Substitutions in a minibinder against 4-hydroxybenzoyl-CoA thioesterase

The target is a 4-hydroxybenzoyl-CoA thioesterase from Bacteroidota, possibly just one domain of it, and the binder is a 69-residue miniprotein.

Target sequence: MQKRKQYSSDMQLVNRCTIKVRFNEVDSLKIVWHGEYVKYMEDGRESFGLDYPGLGYLDIYNSGFTAPVVDIHISYKYPLIYGDTAIIETKYIYTPAAKIIFEFRIYRESDNLLVAEGSSIQVFLDTQGELMLVNPDFYLNWQKKWLEKE

Starting binder sequence: EFSISLDLFVDDDGVLKLRATIDDGDRVDQLIVNLNKPFGDDSITPDADIDPVNLELLKSAAKEYYGLR

This is the structural model for those sequences.
């Protein structure tokens, strides 16, 4: 019986990026449509992949897999409005399971108010569309590269 | 403040669907999206007594999920 490796918070992989609220993302009261936060989380995952290369859409595809998002949670605390800049903090959460788990915190840049938080879970599908129950080798290599570095 | 969750599931007939759930503090409302159809009225099955404001919030979130696929 093997014990699973637990990575501490000081080994966590975190990315921060900013977005400016665009006019087409708001309603007539300048409040951001709540669906746009799904896109903000996607922006966070994309930015994360630039800081920690090897887990992007093309990396996964070229390894013979797809990684659809199968679970999203968003808790809305304060609205963003047109003219705001948001900071999207994307944190990778280690699991031994064949999943990619991110946690998100979204802040208003002007005063660092936490406006939303959320999470997403991706799984791996092979070329036949079958769910992977075992970690793909490329993913194990990515985890080793970034999580064992420090 | 309120929360929205989106999760994929396969129904009893083997159809891939999205379950969109909102908890607004007073009630929990849900809609189901058939992902084998284009996003629209034909693909969406809301709770019968769904609050109209919550319906629009859930549609907004589900629509953006379609854009990710």
């Amino acid at each position: 019986m093997q014990k699973r490796k637990q990575y501490s918070s000081d080994m966590q992989l975190v990315n921060r990026c900013t977005i400016k609220v665009r006019f087409n993302e708001v309603d007539s009261l300048k409040i951001v449509w709540h669906g746009e936060y799904v896109k903000y989380m996607e922006d966070g995952r994309e930015s994360f992949g630039l800081d920690y290369p090897g887990l992007g859409y093309l990396d996964i595809y070229n390894s013979g897999f797809t990684a659809p998002v199968v679970d999203i949670h968003i808790s809305y605390k304060y609205p963003l409005i047109y003219g705001d800049t948001a900071i999207i903090e994307t944190k990778y959460i280690y699991t031994p399971a064949a999943k990619i788990i991110f946690e998100f915190r979204i802040y208003r840049e002007s005063d660092n108010l936490l406006v939303a938080e959320g999470s997403s879970i991706q799984v791996f599908l092979d070329t036949q569309g079958e769910l992977m129950l075992v970690n793909p080798d490329f993913y194990l290599n990515w985890q080793k590269k970034w999580l064992e570095k420090e | 403040e309120f929360s929205i969750s989106l999760d994929l599931f396969v129904d009893d007939d083997g159809v891939l669907k999205l379950r969109a759930t909102i908890d607004d503090g007073d009630r929990v409302d849900q809609l189901i999206v058939n992902l084998n159809k284009p996003f629209g009225d034909d693909s969406i099955t809301p709770d019968a007594d769904i609050d109209p404001v919550n319906l629009e919030l859930l549609k907004s979130a589900a629509k953006e999920y379609y854009g990710l696929r």

The site on the target combines a strand, Val70 to Tyr76, with a helical surface that includes His34, Gly35, Val38, Lys39, Glu42 and Glu46. The binder's first strand pairs with that strand through backbone hydrogen bonds from positions 2, 4, 6 and 8, while its helix and the loop after it lie against the helical surface.

Every structure and binding outcome here is a prediction from a modelled interface, not a measurement. Each mutant is made from, and compared with, the best design so far, called the parent.

Ser5Tyr, in the binder's strand, is predicted to be neutral. The serine hydrogen-bonds to target His73, whereas the tyrosine rests against it, and binder Ser3 loses contact with target Ser75. The exchange looks roughly even, and the parent stays.

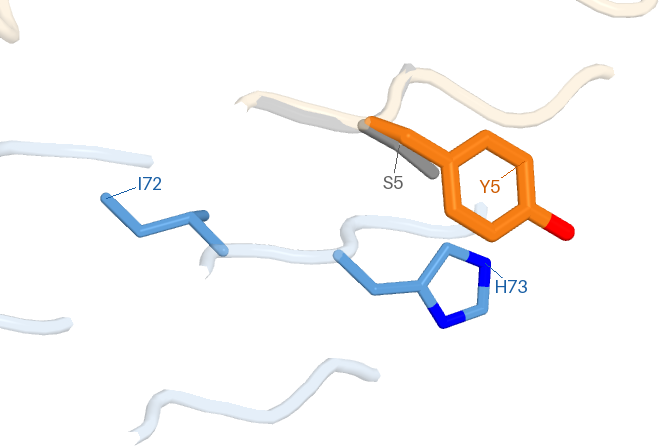
Ser5Tyr beside target Ile72 and His73, with the old side chain in gray, the new one in orange and target residues in blue. In every panel, a dashed line is a polar contact in that particular model; the discussion ignores those that don't recur across predictions.

Tyr65Lys, in the binder's helix, ranks far lower. The tyrosine hydrogen-bonds to the backbone of target Val69, and a flexible, charged lysine is probably a poor stand-in for its rigid ring and hydroxyl. The mutant cannot be placed reliably on the target, so its own contacts are unknown.

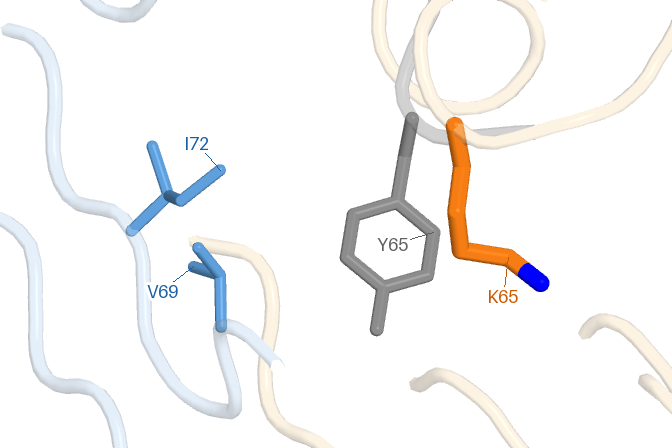
Tyr65Lys laid onto the parent's pose, with target Val69 and Ile72.

Leu6Tyr is expected to give a weaker binder. Like leucine, tyrosine pairs with the backbone of target Ile72 and leans on that residue, and it also reaches target Val38. Contacts shift elsewhere, however: binder Ser60 loses its hydrogen bond to target Gly35, and binder Leu68 leaves target Glu42. The larger ring may disturb the seating of the binder's helix.

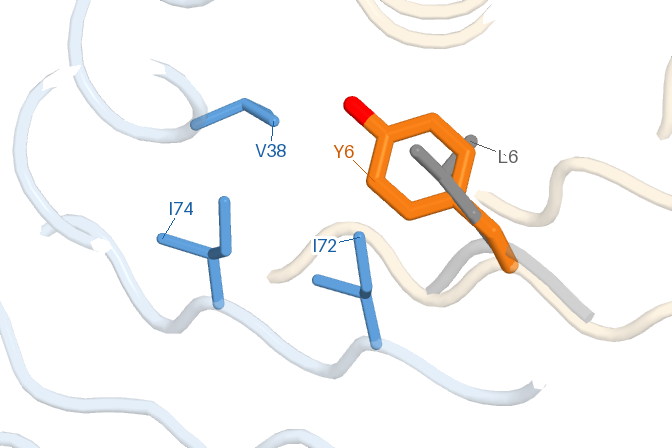
Leu6Tyr among target Val38, Ile72 and Ile74.

Phe2Tyr, near the start of the strand, is predicted to be tolerated. Either ring sits against target His34 and Tyr76, with the backbone pairing intact. The added hydroxyl hydrogen-bonds to His34 without evident benefit, so phenylalanine stays.

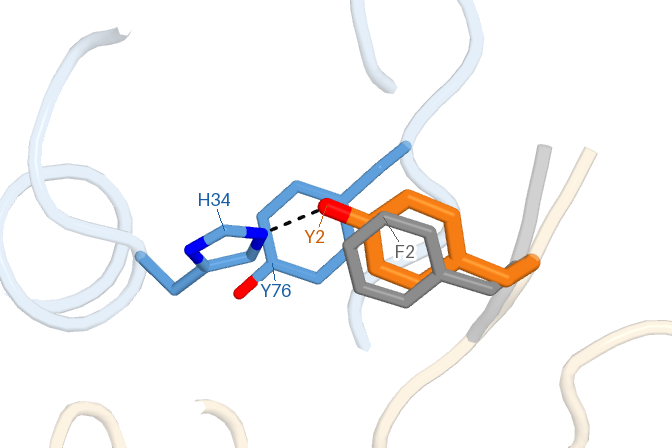
Phe2Tyr with target His34 and Tyr76.

Leu6Asn is predicted to be severely damaging. The parent's leucine supplies a hydrophobic contact with target Ile72, which a short polar amide would presumably replace poorly. No dependable binding mode emerges for the mutant.

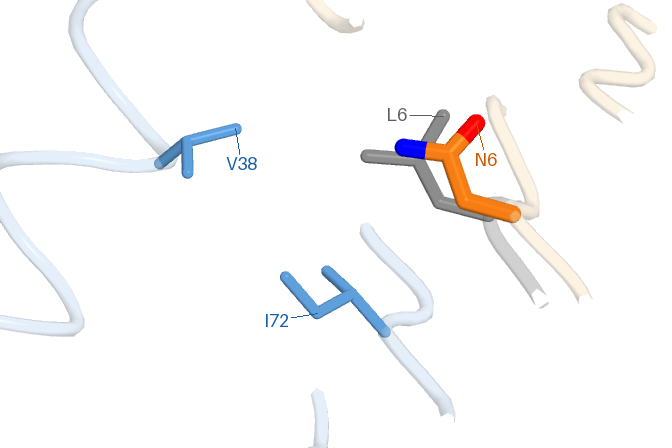
Leu6Asn superimposed on the parent's pose, near target Val38 and Ile72.

The Ile4Tyr/Leu57Gln/Ser60Gln mutant ranks far lower. In the parent, Ile4 touches target Tyr76, while from the helix Leu57 touches target His34 and Ser60 hydrogen-bonds to the backbone of target Gly35. Added bulk or polarity could upset this region, but the mutant's placement is uncertain and no single substitution can be blamed.

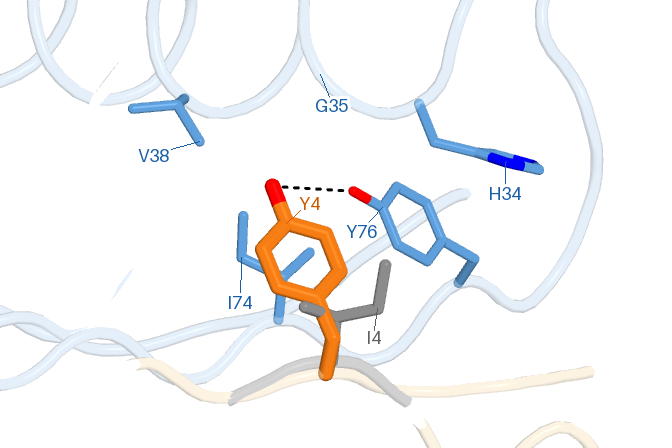
Ile4Tyr with target His34, Gly35, Val38, Ile74 and Tyr76.

Phe2His/Ile4Gln/Leu8Met is predicted to be deleterious. The original strand residues cover target His34, Tyr76 and Val70, and the mutant's model is too uncertain to show what replaces those contacts. Making positions 2 and 4 polar together may remove too much hydrophobic surface, though the substitutions are not separated here.

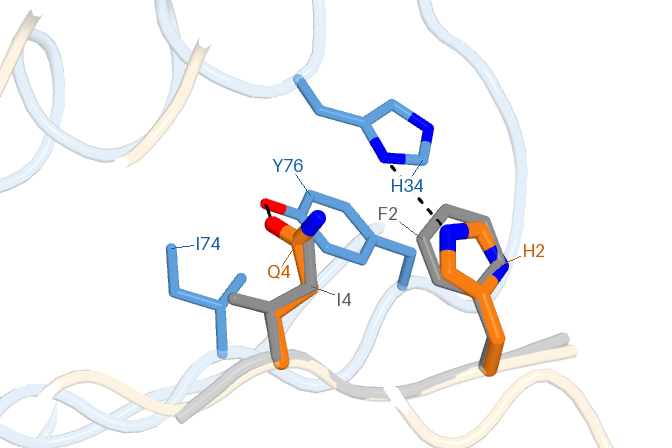
Phe2His and Ile4Gln near target His34, Ile74 and Tyr76.

Asp7His ranks higher and becomes the parent. The aspartate, on the binder's strand, hardly reaches target Val70 and Asp71, whereas histidine lies against Asp71 and hydrogen-bonds to it. Trading a like charge for a hydrogen-bond donor plausibly explains the gain. It comes even though binder Glu64 loses its salt bridge to target Lys39 and binder Ser3 its contact with target Ser75.

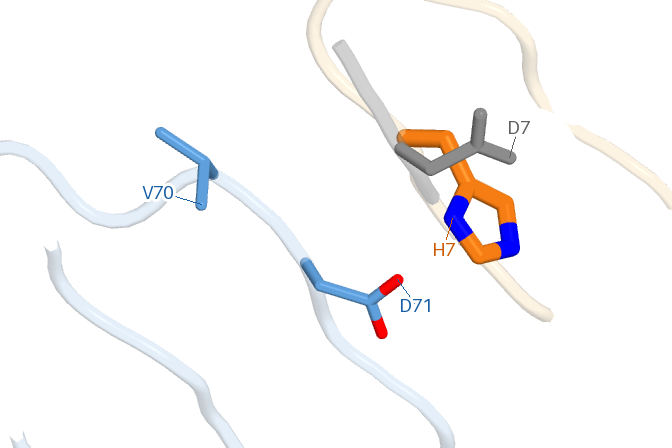
Asp7His opposite target Val70 and Asp71.

Ile4Phe/Glu64Leu/Leu68Tyr is expected to be a much weaker binder. Phe4 keeps the isoleucine's contacts. Leu64 meets target Trp33, Gly35 and Lys39, and Tyr68 meets target Lys39 and Glu42, but both positions lose target Val38. Binder Ser60 also gives up its bond to target Gly35. Bulkier groups may push the helix out of place, but the responsibility cannot be assigned to one substitution.

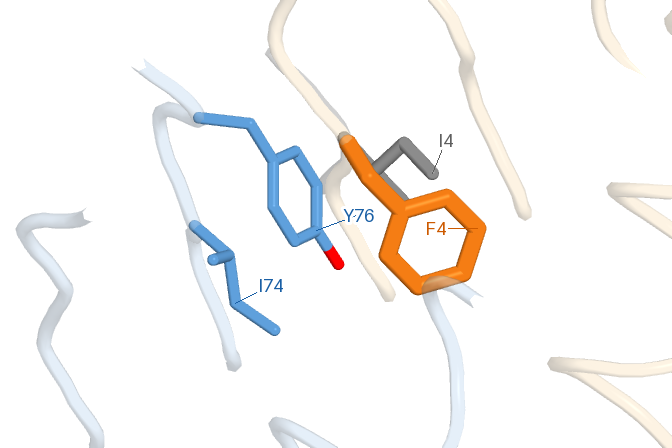
Ile4Phe alongside target Ile74 and Tyr76.

Glu64Gly, in the binder's helix, is predicted to be highly advantageous and is carried forward. The glutamate presses against target Gly35 and Val38, close to the like charge of target Glu36, while glycine makes almost no contact. Binder Ser60 gains a hydrogen bond to the backbone of target His34, and binder Glu1 and Ser3 pick up target Lys77 and Ser75. Removing bulk and repulsion probably lets the helix settle better, outweighing glycine's usual cost in a helix.

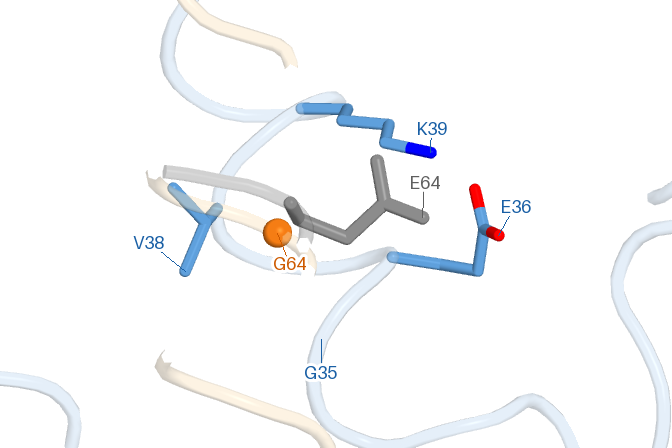
Glu64Gly facing target Gly35, Glu36, Val38 and Lys39.

With Leu68Pro, in the binder's terminal loop, the design ranks lower. Leucine spans target Val38, Glu42 and Val69, but proline only grazes target Lys39. The lost packing is the likely cause, perhaps compounded by proline's restricted backbone.

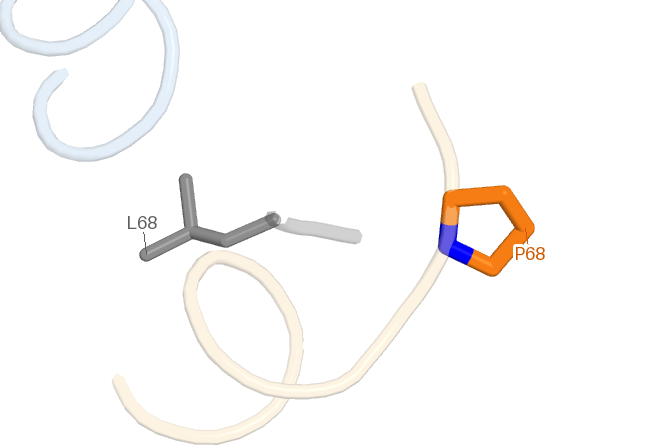
Leu68Pro with the parent laid onto the mutant's pose, and no target residue near enough to draw.

Phe2Tyr/Ser5Arg/Leu68Lys is predicted to be damaging. Tyr2 again hydrogen-bonds to target His34, and Arg5 trades the serine's bond to target His73 for a salt bridge with target Asp71. Lys68 lies against target Lys39 and Glu42, having left Val38 and Val69. Phe2Tyr alone is neutral in an earlier parent, and the proline result makes position 68 a reasonable suspect, but Arg5 cannot be excluded.

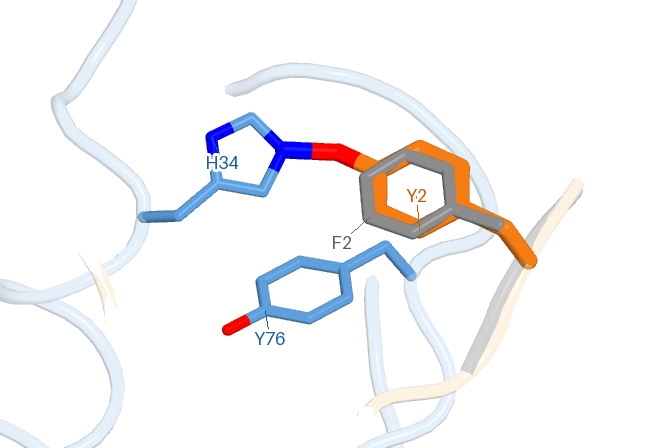
Phe2Tyr from the triple mutant, with target His34 and Tyr76.

Ser3Met/Ser5Leu/His7Thr yields what is expected to be a weaker binder. Met3 and Leu5 both lean on target His73, but the hydrogen bonds from position 5 to His73 and from position 7 to target Asp71 disappear, and Thr7 is almost out of reach. Together, these changes suggest that this face of the strand benefits from polar partners.

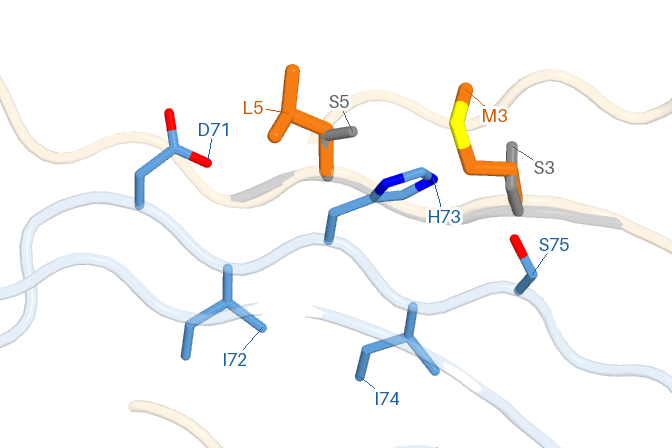
Ser3Met and Ser5Leu along target Asp71 through Ser75.

Glu1Gly/Ser5His/Leu57Lys is predicted to be beneficial, and all three substitutions pass into the parent. His5 hydrogen-bonds to target Asp71 in place of the serine's bond to His73, and rests against both. Lys57 keeps the leucine's contact with target His34, while Gly1 forfeits a salt bridge to target Lys77. The histidine is an appealing explanation, as is a less negative binder near an acidic surface, but neither is isolated.

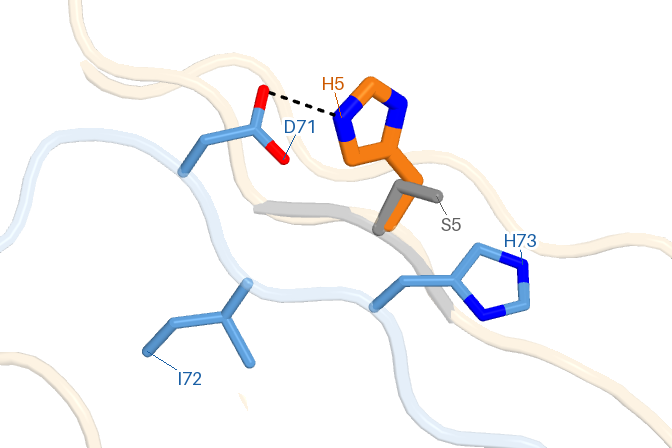
Ser5His across from target Asp71, Ile72 and His73.

Phe2Val/Leu8Asn/Arg69Ala ranks about level with the parent and is not kept. Val2 retains backbone pairing but loses the ring's packing, while binder Ile4 gains contact with target His34. Asn8 still pairs with and touches target Val70. Ala69 keeps a backbone hydrogen bond to target Glu42 but drops the salt bridge to target Glu46 and the contact with target Tyr57, which seem dispensable in this combination.

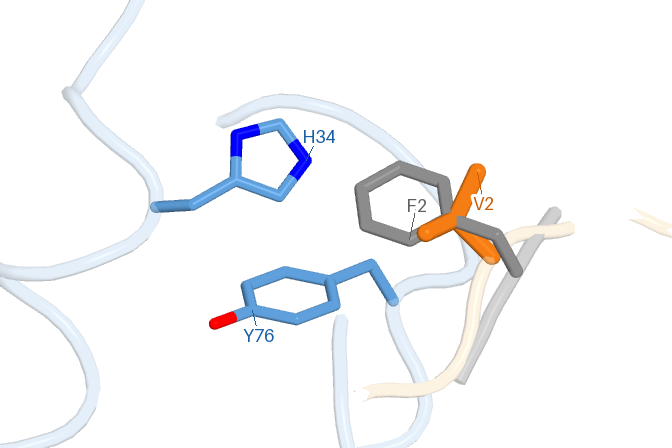
Phe2Val from the triple mutant, with target His34 and Tyr76.

Leu6His is predicted to be strongly deleterious. The backbone bond to target Ile72 survives, but the side-chain packing against it does not. Taken with the tyrosine and asparagine results, this suggests that position 6 needs an aliphatic side chain of about leucine's size.

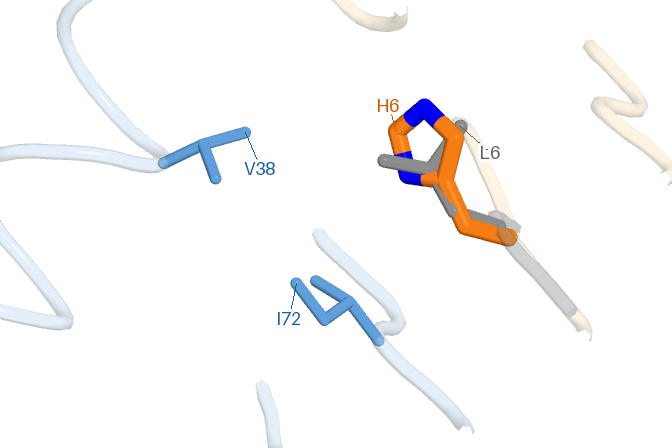
Leu6His near target Val38 and Ile72.

Leu8Met on its own is predicted to be tolerated, leaving the parent unchanged. Methionine preserves both the backbone bond and the packing at target Val70, as might be expected of a similar hydrophobic residue, although binder Tyr65 no longer rests on target Val69.

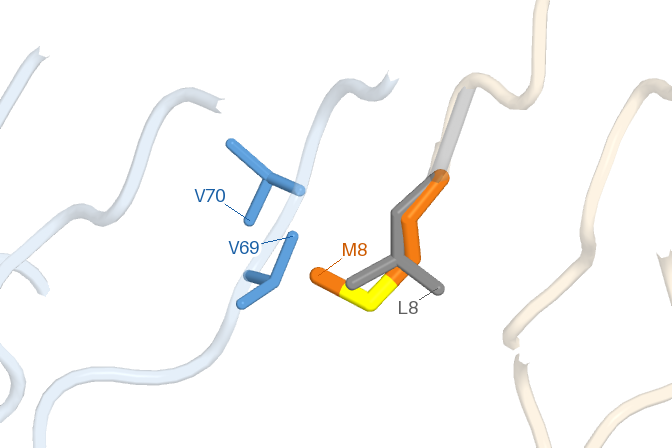
Leu8Met beside target Val69 and Val70.

His5Asp ranks about the same as the parent, so histidine stays. Aspartate lets go of target Asp71 and hydrogen-bonds to target His73 instead. Switching partners may compensate for the lost bond, and the result cautions against crediting His5 alone for the earlier gain.

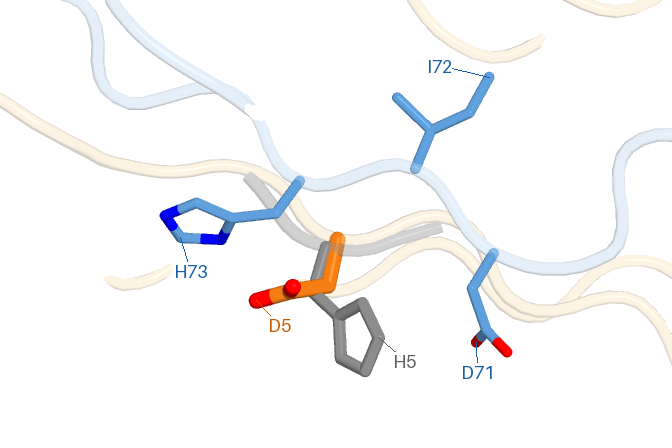
His5Asp with target Asp71, Ile72 and His73.

Phe2Val by itself is predicted to be neutral and is not adopted. The ring's contacts with target His34 and Tyr76 go, while the backbone bond to Tyr76 remains. Binder Ile4 now reaches target His34 and binder Glu56 reaches target Trp33, which may offset the loss.

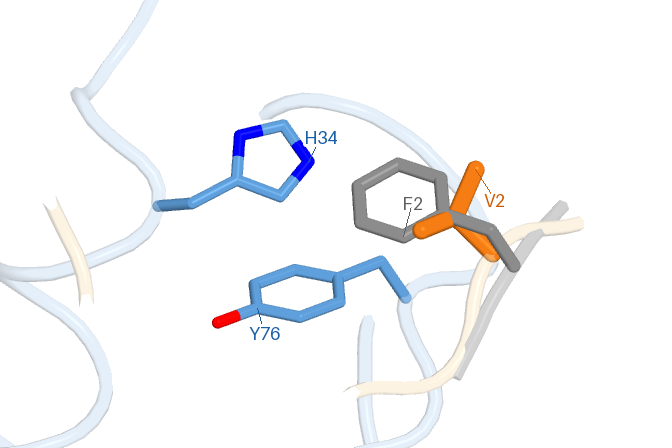
Phe2Val next to target His34 and Tyr76.

The best design overall is Glu1Gly/Ser5His/Asp7His/Leu57Lys/Glu64Gly. It ranks far higher than the starting binder, and its interface is modelled with confidence.

Final binder sequence: GFSIHLHLFVDDDGVLKLRATIDDGDRVDQLIVNLNKPFGDDSITPDADIDPVNLEKLKSAAKGYYGLR

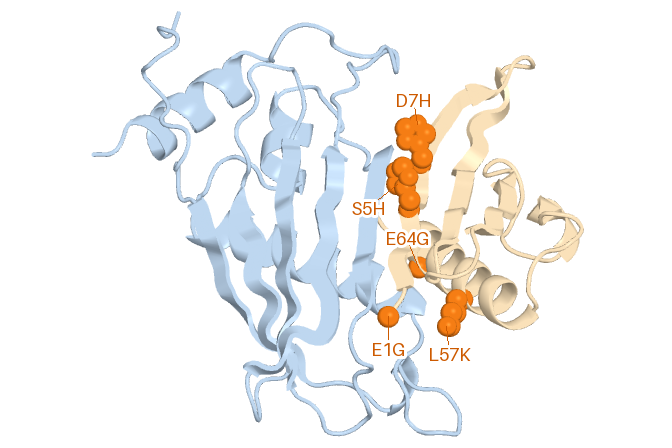
The final complex, with the target in pale blue, the binder in pale orange and side chains that differ from the start as orange spheres.

Against this target, the predictions favor a binder strand whose positions 2, 4, 6 and 8 pair with target Tyr76, Ile74, Ile72 and Val70. Leucine is preferred at position 6, where aromatic and polar replacements all rank lower. Position 2 is more forgiving, accepting tyrosine or valine, and position 8 accepts methionine. Isoleucine is the cautious choice at 4, although its replacements appear only in combinations. On the strand's other face, histidine at 7 is favored opposite target Asp71, while position 5 accommodates varied side chains that engage target Asp71 or His73.

Over the target's helical surface, the predictions favor glycine at binder position 64, tyrosine at 65 to reach the backbone of target Val69, and leucine at 68 to cover target Val38 and Val69. The hydrogen bond from binder Ser60 to the backbone of target Gly35 also persists in every parent. The changes to avoid are acidic side chains at 7 and 64, lysine at 65, and those that give up the leucine packing at 6 or 68.